Edits to a minibinder against a phytoplasma DUF2963 protein

The target is a DUF2963 domain-containing protein from Candidatus Phytoplasma solani.

Target sequence: MDIETGGLIRQNEYRYRNDGTIENISEVDTNTNQVVKVTYYWQNGTTIDYVVEIVKGTNIKRETYYQDNGEKINYINELDIETGGLIRQNEYRYRNDGTIEAILEFKNYSFINKLVKETRAPKRPKYRAI

Starting minibinder sequence: MSSNPKYRIVYHAIRENSDGSKTVRFTVELEDGEKVMVMYIMDKNGKLQSLTKPEGLSEEDLKQIKERAKKLLQ

A model of the two together, with the target as the first chain:
């Protein structure tokens, strides 16, 4: 069990399934005693399923969902913590060779989640960071 | 609400979640060329829920997309 990371800023709390595999790891801010990040794992206890975190200084919860092998981002939701409403989704699309083909950003306007940004990566050039 | 469906599903992706649920995300192109995201989750018991508040799609269009989601997530 890891109760410290990097010298007392964060404490890790492990939760296990009945079969002894890791279900999730919670990171707790030791100054506020609040959970700021939870990493959830697949049944094998080692492959990341998704990560939930509080965007520092905001009322936004970020959910990062990974592809089934836990290595690449599938999509990211950002939600208002108080309402649970989806504010934004970033969707990652990959080519068959595993490189990024496109990143799409949808924002929730008053009524629908509209595509507001689409970044297409050519085969070699790097995609633009937000 | 127009009578003719004026949308096109241009992309979908399915994710299986560790709790046994599945999600499908659609990118739907509307009549005016705008693209919206429509998302459903099916729990491990087969119950389907919408995760978005889609507007710009008629009730008939939403019914069709929901049926597509059911078939994809079965």
């Amino acid at each position: 069990m890891d109760i410290e990371t990097g010298g007392l800023i964060r404490q890790n709390e492990y939760r296990y399934r009945n079969d002894g595999t890791i279900e999730n790891i919670s990171e707790v801010d030791t100054n506020t005693n609040q959970v700021v990040k939870v990493t959830y794992y697949w049944q094998n206890g080692t492959t990341i399923d998704y990560v939930v975190e509080i965007v520092k200084g905001t009322n936004i919860k970020r959910e990062t969902y990974y592809q089934d092998n836990g290595e690449k981002i599938n999509y990211i939701n950002e939600l208002d913590i108080e309402t649970g409403g989806l504010i934004r989704q970033n969707e990652y699309r990959y080519r068959n060779d595993g490189t990024i083909e496109a990143i799409l950003e949808f924002k929730n306007y008053s009524f629908i989640n509209k595509l507001v940004k689409e970044t297409r990566a050519p085969k070699r050039p790097k995609y633009r960071a937000i | 609400m127009s009578s003719n469906p004026k949308y096109r599903i241009v992309y979908h992706a399915i994710r299986e979640n560790s709790d046994g649920s599945k999600t499908v995300r659609f990118t739907v192109e509307l009549e005016d060329g705008e693209k919206v995201m429509v998302m459903y989750i099916m729990d491990k018991n087969g119950k389907l829920q919408s995760l978005t508040k889609p507007e710009g799609l008629s009730e008939e269009d939403l019914k069709q997309i929901k049926e597509r989601a059911k078939k994809l997530l079965q």

All structures, and all judgments of whether an edit helps, harms or preserves binding, come from computation rather than measurement.

The first mutant carries E34Q and E55V, and the predicted effect on binding is a large impairment. In the starting design, binder Glu34 only grazes target Lys114, while Glu55, in a binder loop, rests against target Ile112. The edits remove both negative charges, and the mutant cannot be placed reliably on the target. These modest contacts do not explain so large a loss. The starting design remains the incumbent, the best design so far.

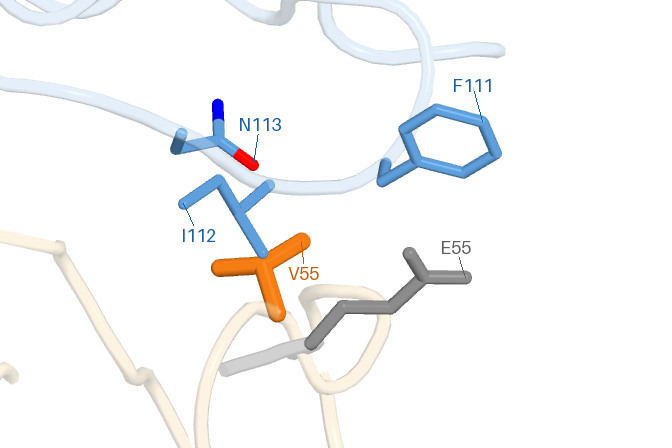
E55V overlaid on the incumbent's pose near target Phe111, Ile112 and Asn113, with the old side chain gray, the new one orange and target residues blue. Throughout, dashed lines are the polar contacts of just the one model drawn; the discussion ignores those that don't recur across predictions.

The combination of E16N, S18Q, M37L and M39K is predicted to strengthen binding greatly. On binder strand 1, Glu16 only brushes target Trp42, whereas Asn16 hydrogen-bonds to target Asp68. In the adjoining loop, Gln18 loses the serine's backbone bond to target Asp49, keeps its other contacts and reaches the backbone of target Tyr41. On strand 3, Leu37 retains the methionine's contacts and adds target Glu91, while Lys39 trades packing against target Tyr75 for a hydrogen bond to target Gln89. Removing an acid and adding a base may suit these acidic surroundings, though no edit can be credited alone. This mutant becomes the incumbent.

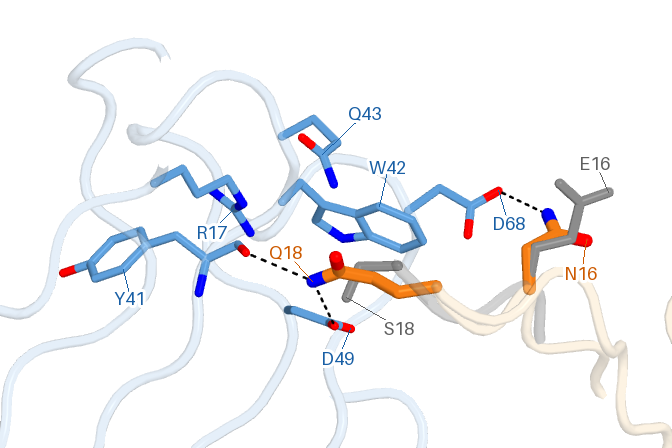
S18Q and E16N beside target Tyr41, Trp42, Asp49 and Asp68.

Under S2L, Q18S, K39L and T52S, the interface is expected to become much weaker. No dependable complex emerges. Binder Ser2 and Thr52 have little or no target contact, so the likelier causes lie elsewhere: serine at position 18 is probably too short to reach target Tyr41, and a leucine side chain at 39 cannot hydrogen-bond to target Gln89. The incumbent stands.

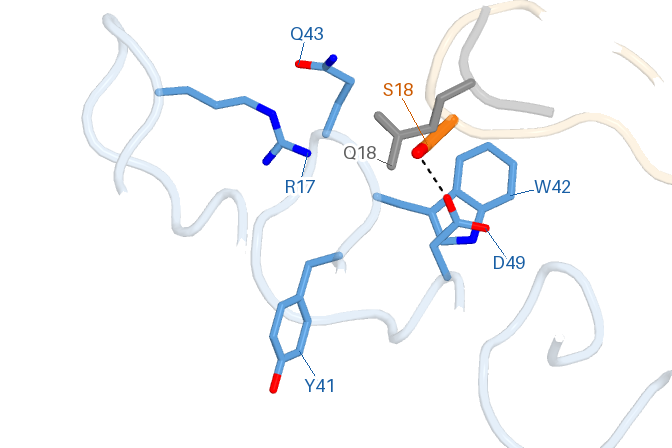
Q18S beside target Tyr41, Trp42 and Asp49.

With Y11D, I14L, V36L and E55Y in place, predicted binding is far weaker than for the incumbent, and the binder's position is uncertain. In the incumbent, Tyr11 on strand 1 lies against target Arg93, and the backbone of Ile14 bonds to target Asn74. Binder Val36 and Glu55 touch target Lys114 and Ile112, respectively. Aspartate could complement the arginine's charge but lacks tyrosine's broad packing surface, which is one possible cause. The edits are discarded.

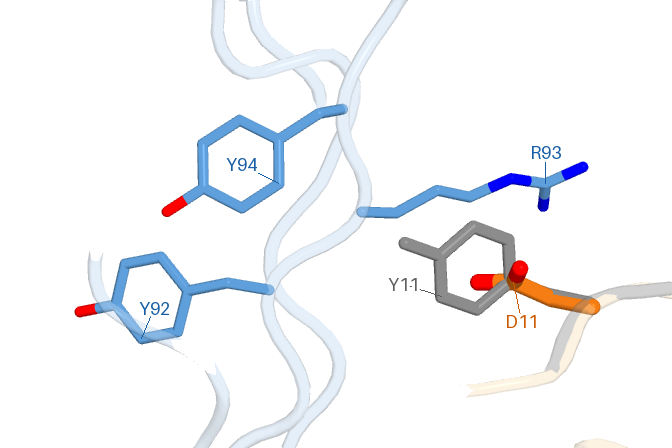
Y11D overlaid on the incumbent's pose near target Tyr92, Arg93 and Tyr94.

Given R15K and K53L, the binder is predicted to bind much worse, with no well-defined complex. Arg15, on binder strand 1, forms a salt bridge with target Asp49, hydrogen-bonds to the target backbone at Asp49 and Tyr66, and lies against target Tyr65 and Tyr75. Lysine keeps the charge but lacks the flat guanidinium group that probably supports this network. Binder Lys53 pairs with target Phe111 through the backbone and packs against it, so its replacement may also contribute. Neither edit is kept.

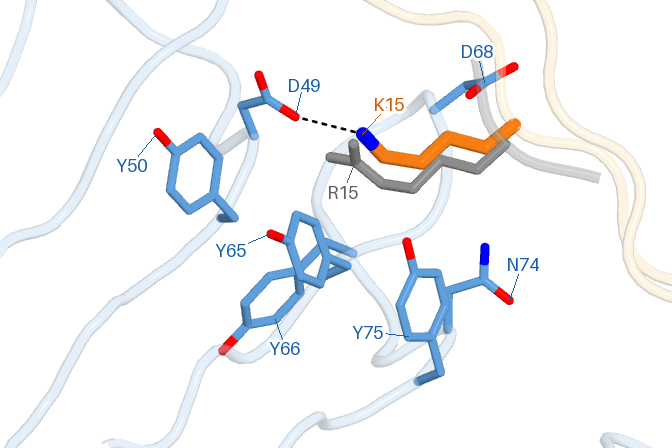
R15K among target Asp49, Tyr65, Tyr66 and Tyr75.

Y11Q, R15L, Q18M and K53E together give a much worse predicted binder. Its placement is unresolved, but binder Leu15 and Met18 clearly lack the polar groups with which arginine and glutamine engage target Asp49. The binder also loses the ring beside target Arg93 and reverses a charge beside target Phe111. The incumbent is unchanged.

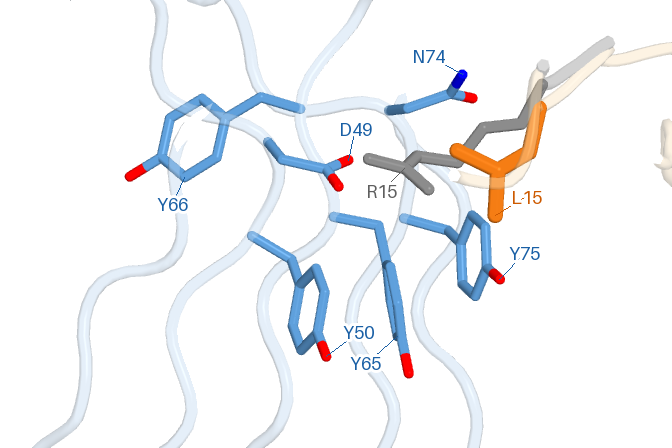
R15L overlaid on the incumbent's pose near target Asp49, Tyr65, Tyr66 and Tyr75.

For R25M, L37V, L51F and E55D, the computed effect on binding is an impairment. Arg25, on binder strand 2, hydrogen-bonds to target Asn74 and forms a salt bridge with target Glu91; Met25 offers only packing, against target Tyr75 and Gln89. The shorter binder Val37 keeps target Phe106 and Asn113 but no longer reaches Gln89 or Glu91. Binder Phe51 and Asp55 make no lasting contact, and the hydrogen bonds from binder Lys39 and Lys53 disappear. New packing on target Ile112 apparently fails to compensate, and the mutant is dropped.

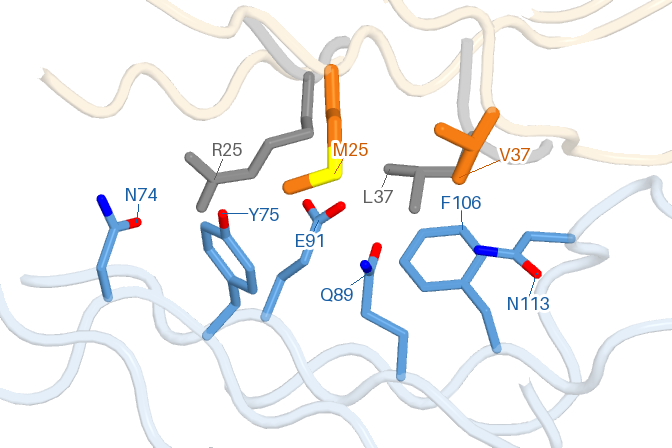
L37V and R25M beside target Asn74, Tyr75, Gln89, Glu91 and Phe106.

Q18D and E34K are predicted to weaken binding sharply. Without a reliable structure, the explanation rests on the incumbent, where binder Gln18 bonds to target Asp49 and binder Glu34 forms a salt bridge with target Lys114. Each edit would put like charges side by side, making repulsion plausible at both sites. Neither is carried forward.

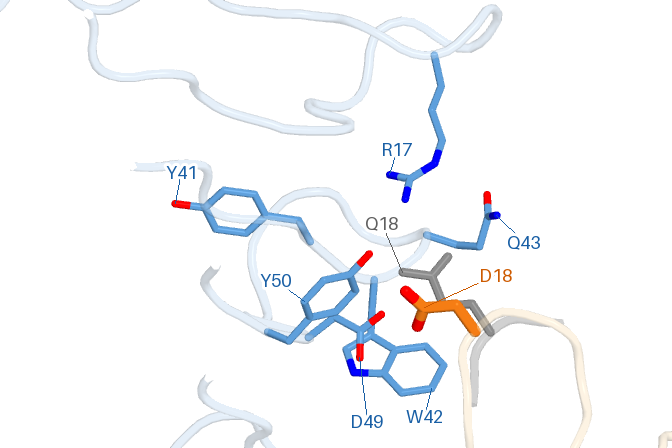
Q18D overlaid on the incumbent's pose near target Tyr41, Trp42 and Asp49.

Under V10I, Y11F, R25T and K39R, the modelled interface becomes much weaker and loses its defined arrangement. The edits at binder positions 10 and 11, near target Arg93, and at 39, near target Gln89, are chemically conservative. Threonine at 25, however, has neither the reach nor the charge to pair with target Glu91. That makes it a reasonable suspect without clearing the others. The incumbent holds.

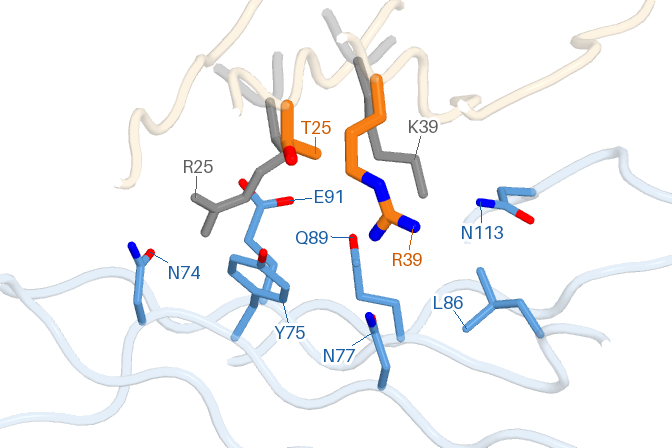
R25T and K39R beside target Asn74, Tyr75, Gln89 and Glu91.

With N16A and L37T in place, computed binding is far weaker than for the incumbent, and no trustworthy complex results. Alanine cannot make the side-chain bond from binder position 16 to target Asp68. Threonine, smaller and more polar than leucine, probably underfills the space beside target Gln89, Glu91 and Phe106. Both edits are set aside.

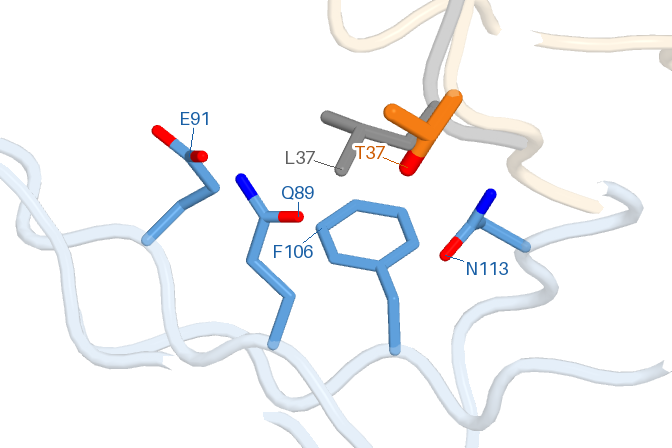
L37T overlaid on the incumbent's pose near target Gln89, Glu91, Phe106 and Asn113.

If the binder is given T27I and K53N, it is expected to bind the target better. On binder strand 2, Thr27 touches target Phe106, whereas Ile27 reaches both Leu104 and Phe106. Exchanging a hydroxyl for a larger hydrocarbon group plausibly suits this nonpolar patch. Binder Asn53 gives up the lysine's packing against target Phe111 but preserves the backbone hydrogen bond. The edits are not tested separately, and both pass into the new incumbent.

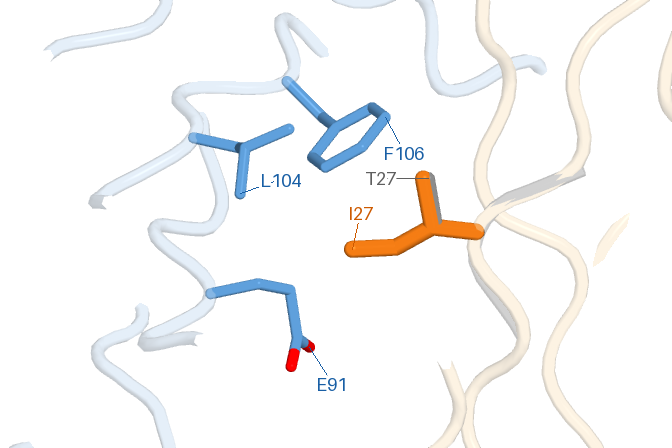
T27I beside target Glu91, Leu104 and Phe106.

T23L with V36L yields a better predicted binder. Thr23, on binder strand 2, has no persistent partner, but Leu23 lies against target Tyr75. On strand 3, Leu36 packs against target Lys114, which valine only skims in the incumbent. Binder Tyr11 and Lys39 also gain hydrogen bonds, to the backbone of target Tyr92 and to target Asn113. The longer side chains may close gaps at the interface. V36L also appears in an earlier, much poorer mutant, a reminder that a group's outcome need not apply to each member. This mutant becomes the incumbent.

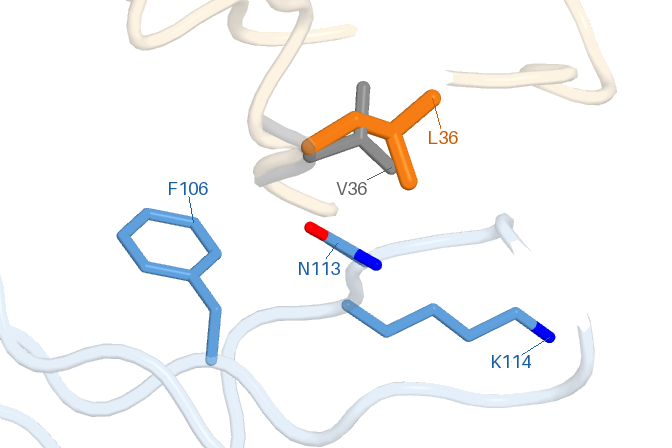
V36L beside target Phe106, Asn113 and Lys114.

The predicted effect of Y11F and L36H is a severe impairment, leaving the complex ill defined. Binder Tyr11 now hydrogen-bonds to the target backbone at Tyr92 and Tyr94, and phenylalanine keeps the ring but lacks the hydroxyl for those bonds. Histidine at binder position 36 may also fit less well than leucine against target Lys114. The incumbent is retained.

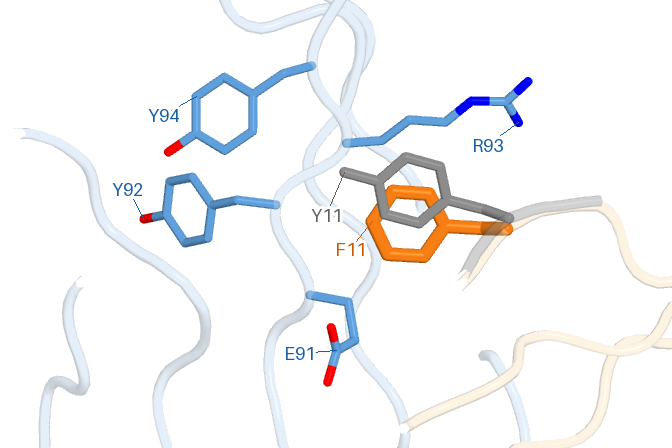
Y11F overlaid on the incumbent's pose near target Tyr92, Arg93 and Tyr94.

N4A, Y11R, L23Y and Q64E are computed to weaken binding greatly, with no credible placement on the target. Binder Asn4, in a loop, and Gln64, in the helix, have no stable target contacts to lose. More probably, arginine at 11 is repelled by target Arg93, or tyrosine at 23 crowds target Tyr75. None of the edits is adopted.

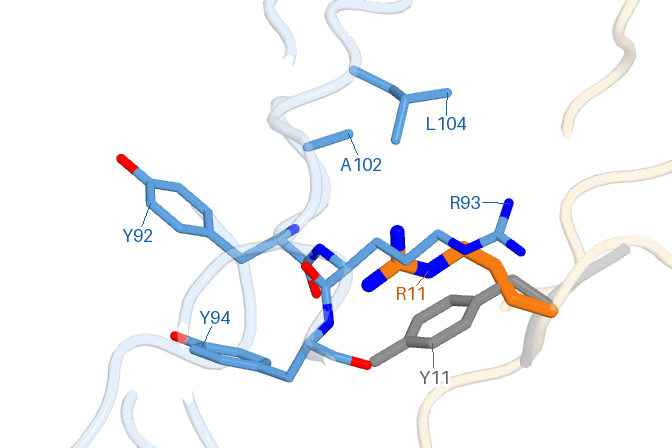
Y11R overlaid on the incumbent's pose near target Tyr92, Arg93, Tyr94 and Leu104.

Under L23I, I27V, E34I and E55R, the interface is predicted to become far weaker, and its geometry is uncertain. The first two edits reshape or shorten the side chains facing target Tyr75, Leu104 and Phe106. E34I removes the salt bridge to target Lys114, and E55R reverses the charge beside target Ile112. Several losses may add up here. The incumbent stays.

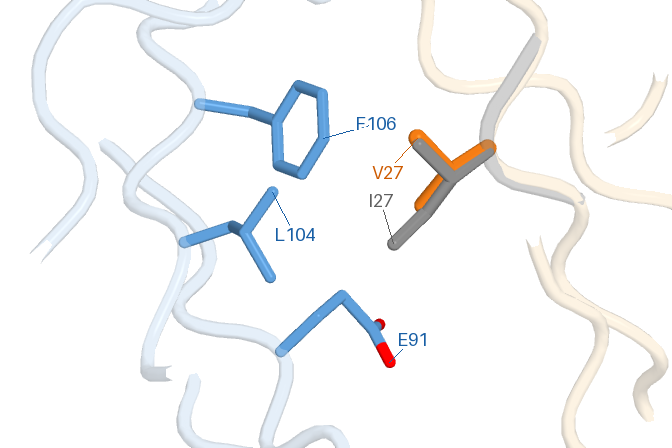
I27V overlaid on the incumbent's pose near target Glu91, Leu104 and Phe106.

With R15V, K39Y, N53F and E55L in place, expected binding is much weaker than for the incumbent, and no clear complex forms in the model. Every edit makes a polar binder position more hydrophobic. Valine cannot reproduce the arginine's network around target Asp49, and tyrosine may not match the lysine's bonds to target Gln89 and Asn113. The mutant is rejected.

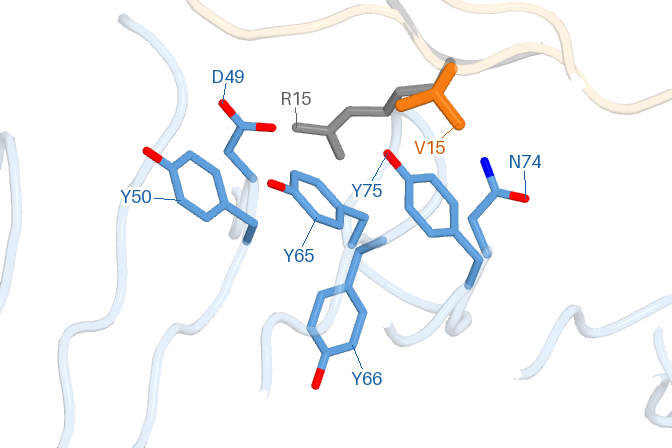
R15V among target Asp49, Tyr65, Tyr66 and Tyr75.

Given R15E and K39R, the binder is expected to bind far worse, and its orientation is unresolved. Glutamate at binder position 15 would face target Asp49, probably turning attraction into repulsion. Arginine at 39 preserves the charge but brings a bulkier end group to target Gln89 and Asn113. Neither edit is retained.

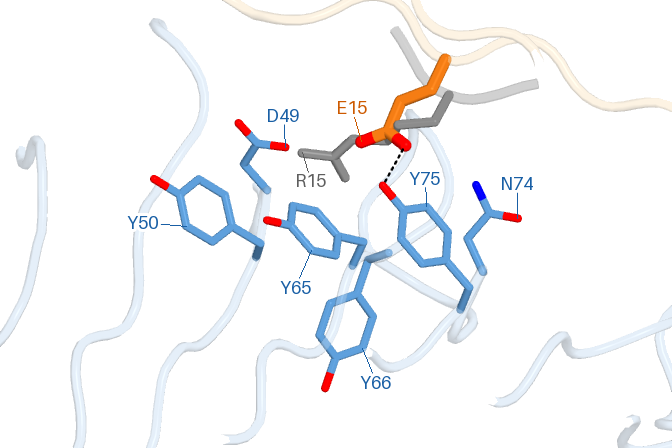
R15E among target Asp49, Tyr65, Tyr66 and Tyr75.

R15L with L37A makes a far worse predicted binder, which sits differently on the target. Binder Leu15 touches target Leu8 and Gln11 instead of the Asp49 site. Binder Ala37 has no consistent contact, whereas leucine packs against target Phe106 and pairs with the backbone of target Asn113. Weakening both anchors probably destabilizes the original arrangement. The incumbent stands.

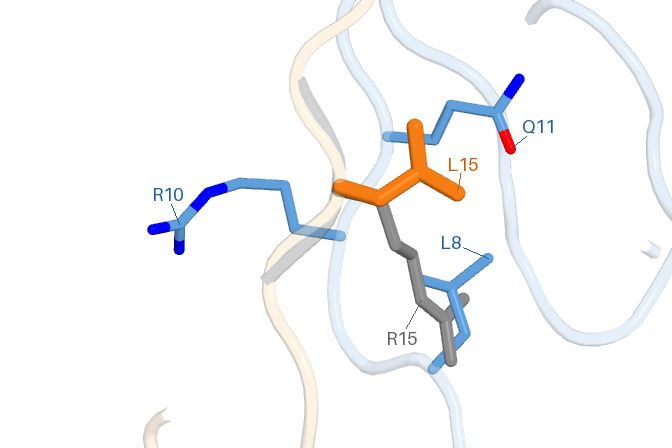
R15L near target Leu8, Arg10 and Gln11, with the incumbent overlaid on the mutant's pose.

For Y11I and R25A, the computed effect on binding is a large impairment, and the binder finds no settled position on the target. Isoleucine at binder position 11 lacks both the ring that lies against target Arg93 and the hydroxyl that bonds to the target backbone at Tyr92 and Tyr94. Alanine at 25 cannot supply the arginine's hydrogen bonds to target Asn74 or its salt bridge with target Glu91. Either loss, or both together, could account for the result. The incumbent is kept.

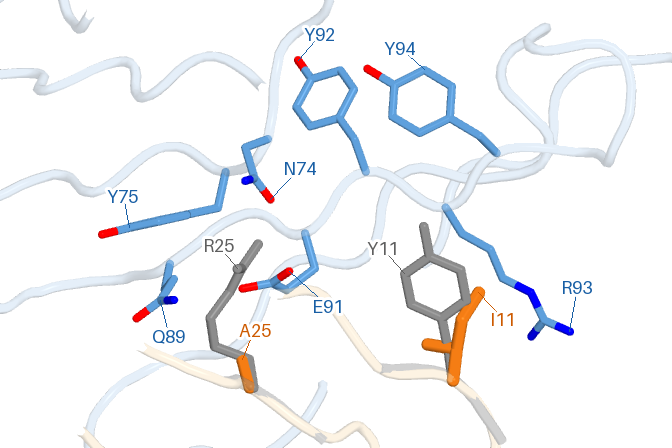
Y11I and R25A overlaid on the incumbent's pose near target Asn74, Tyr75, Glu91, Tyr92, Arg93 and Tyr94.

The best design overall carries E16N, S18Q, T23L, T27I, V36L, M37L, M39K and K53N. It is predicted to bind far better than the starting design, through a confidently modelled interface.

Final sequence: MSSNPKYRIVYHAIRNNQDGSKLVRFIVELEDGEKLLVKYIMDKNGKLQSLTNPEGLSEEDLKQIKERAKKLLQ

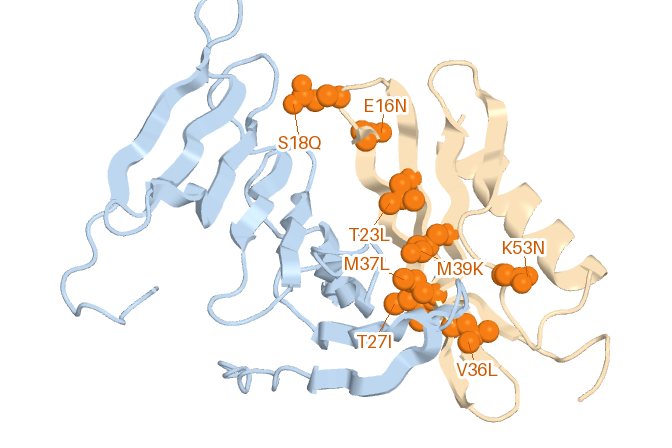
The whole final complex, with the target pale blue, the binder pale orange and side chains that differ from the start as orange spheres.

Because every mutant combines edits, the preferences at individual positions are inferences. The predictions favor arginine at binder positions 15 and 25, paired with target Asp49 and Glu91, and tyrosine at 11, whose ring meets target Arg93 while its hydroxyl bonds to the neighboring backbone. They favor neutral amides at binder positions 16 and 18, facing target Asp68 and Asp49, lysine at 39 for target Gln89 and Asn113, and glutamate at 34 for target Lys114.

Around these polar contacts, the predictions favor sizeable aliphatic side chains: binder Leu23 on target Tyr75, Ile27 on target Leu104 and Phe106, Leu36 on target Lys114, and Leu37 on target Gln89, Glu91 and Phe106. Binder Lys35, Leu37 and Asn53 pair backbone to backbone with target Leu115, Asn113 and Phe111, while binder Glu55 stays against target Ile112. The predictions disfavor acids facing target Asp49, bases facing target Arg93 or Lys114, smaller side chains at binder positions 27 and 37, and hydrophobic replacements for the polar anchors. Even conservative substitutes for binder Tyr11, Arg15 and Lys39 appear only in mutants predicted to bind far worse.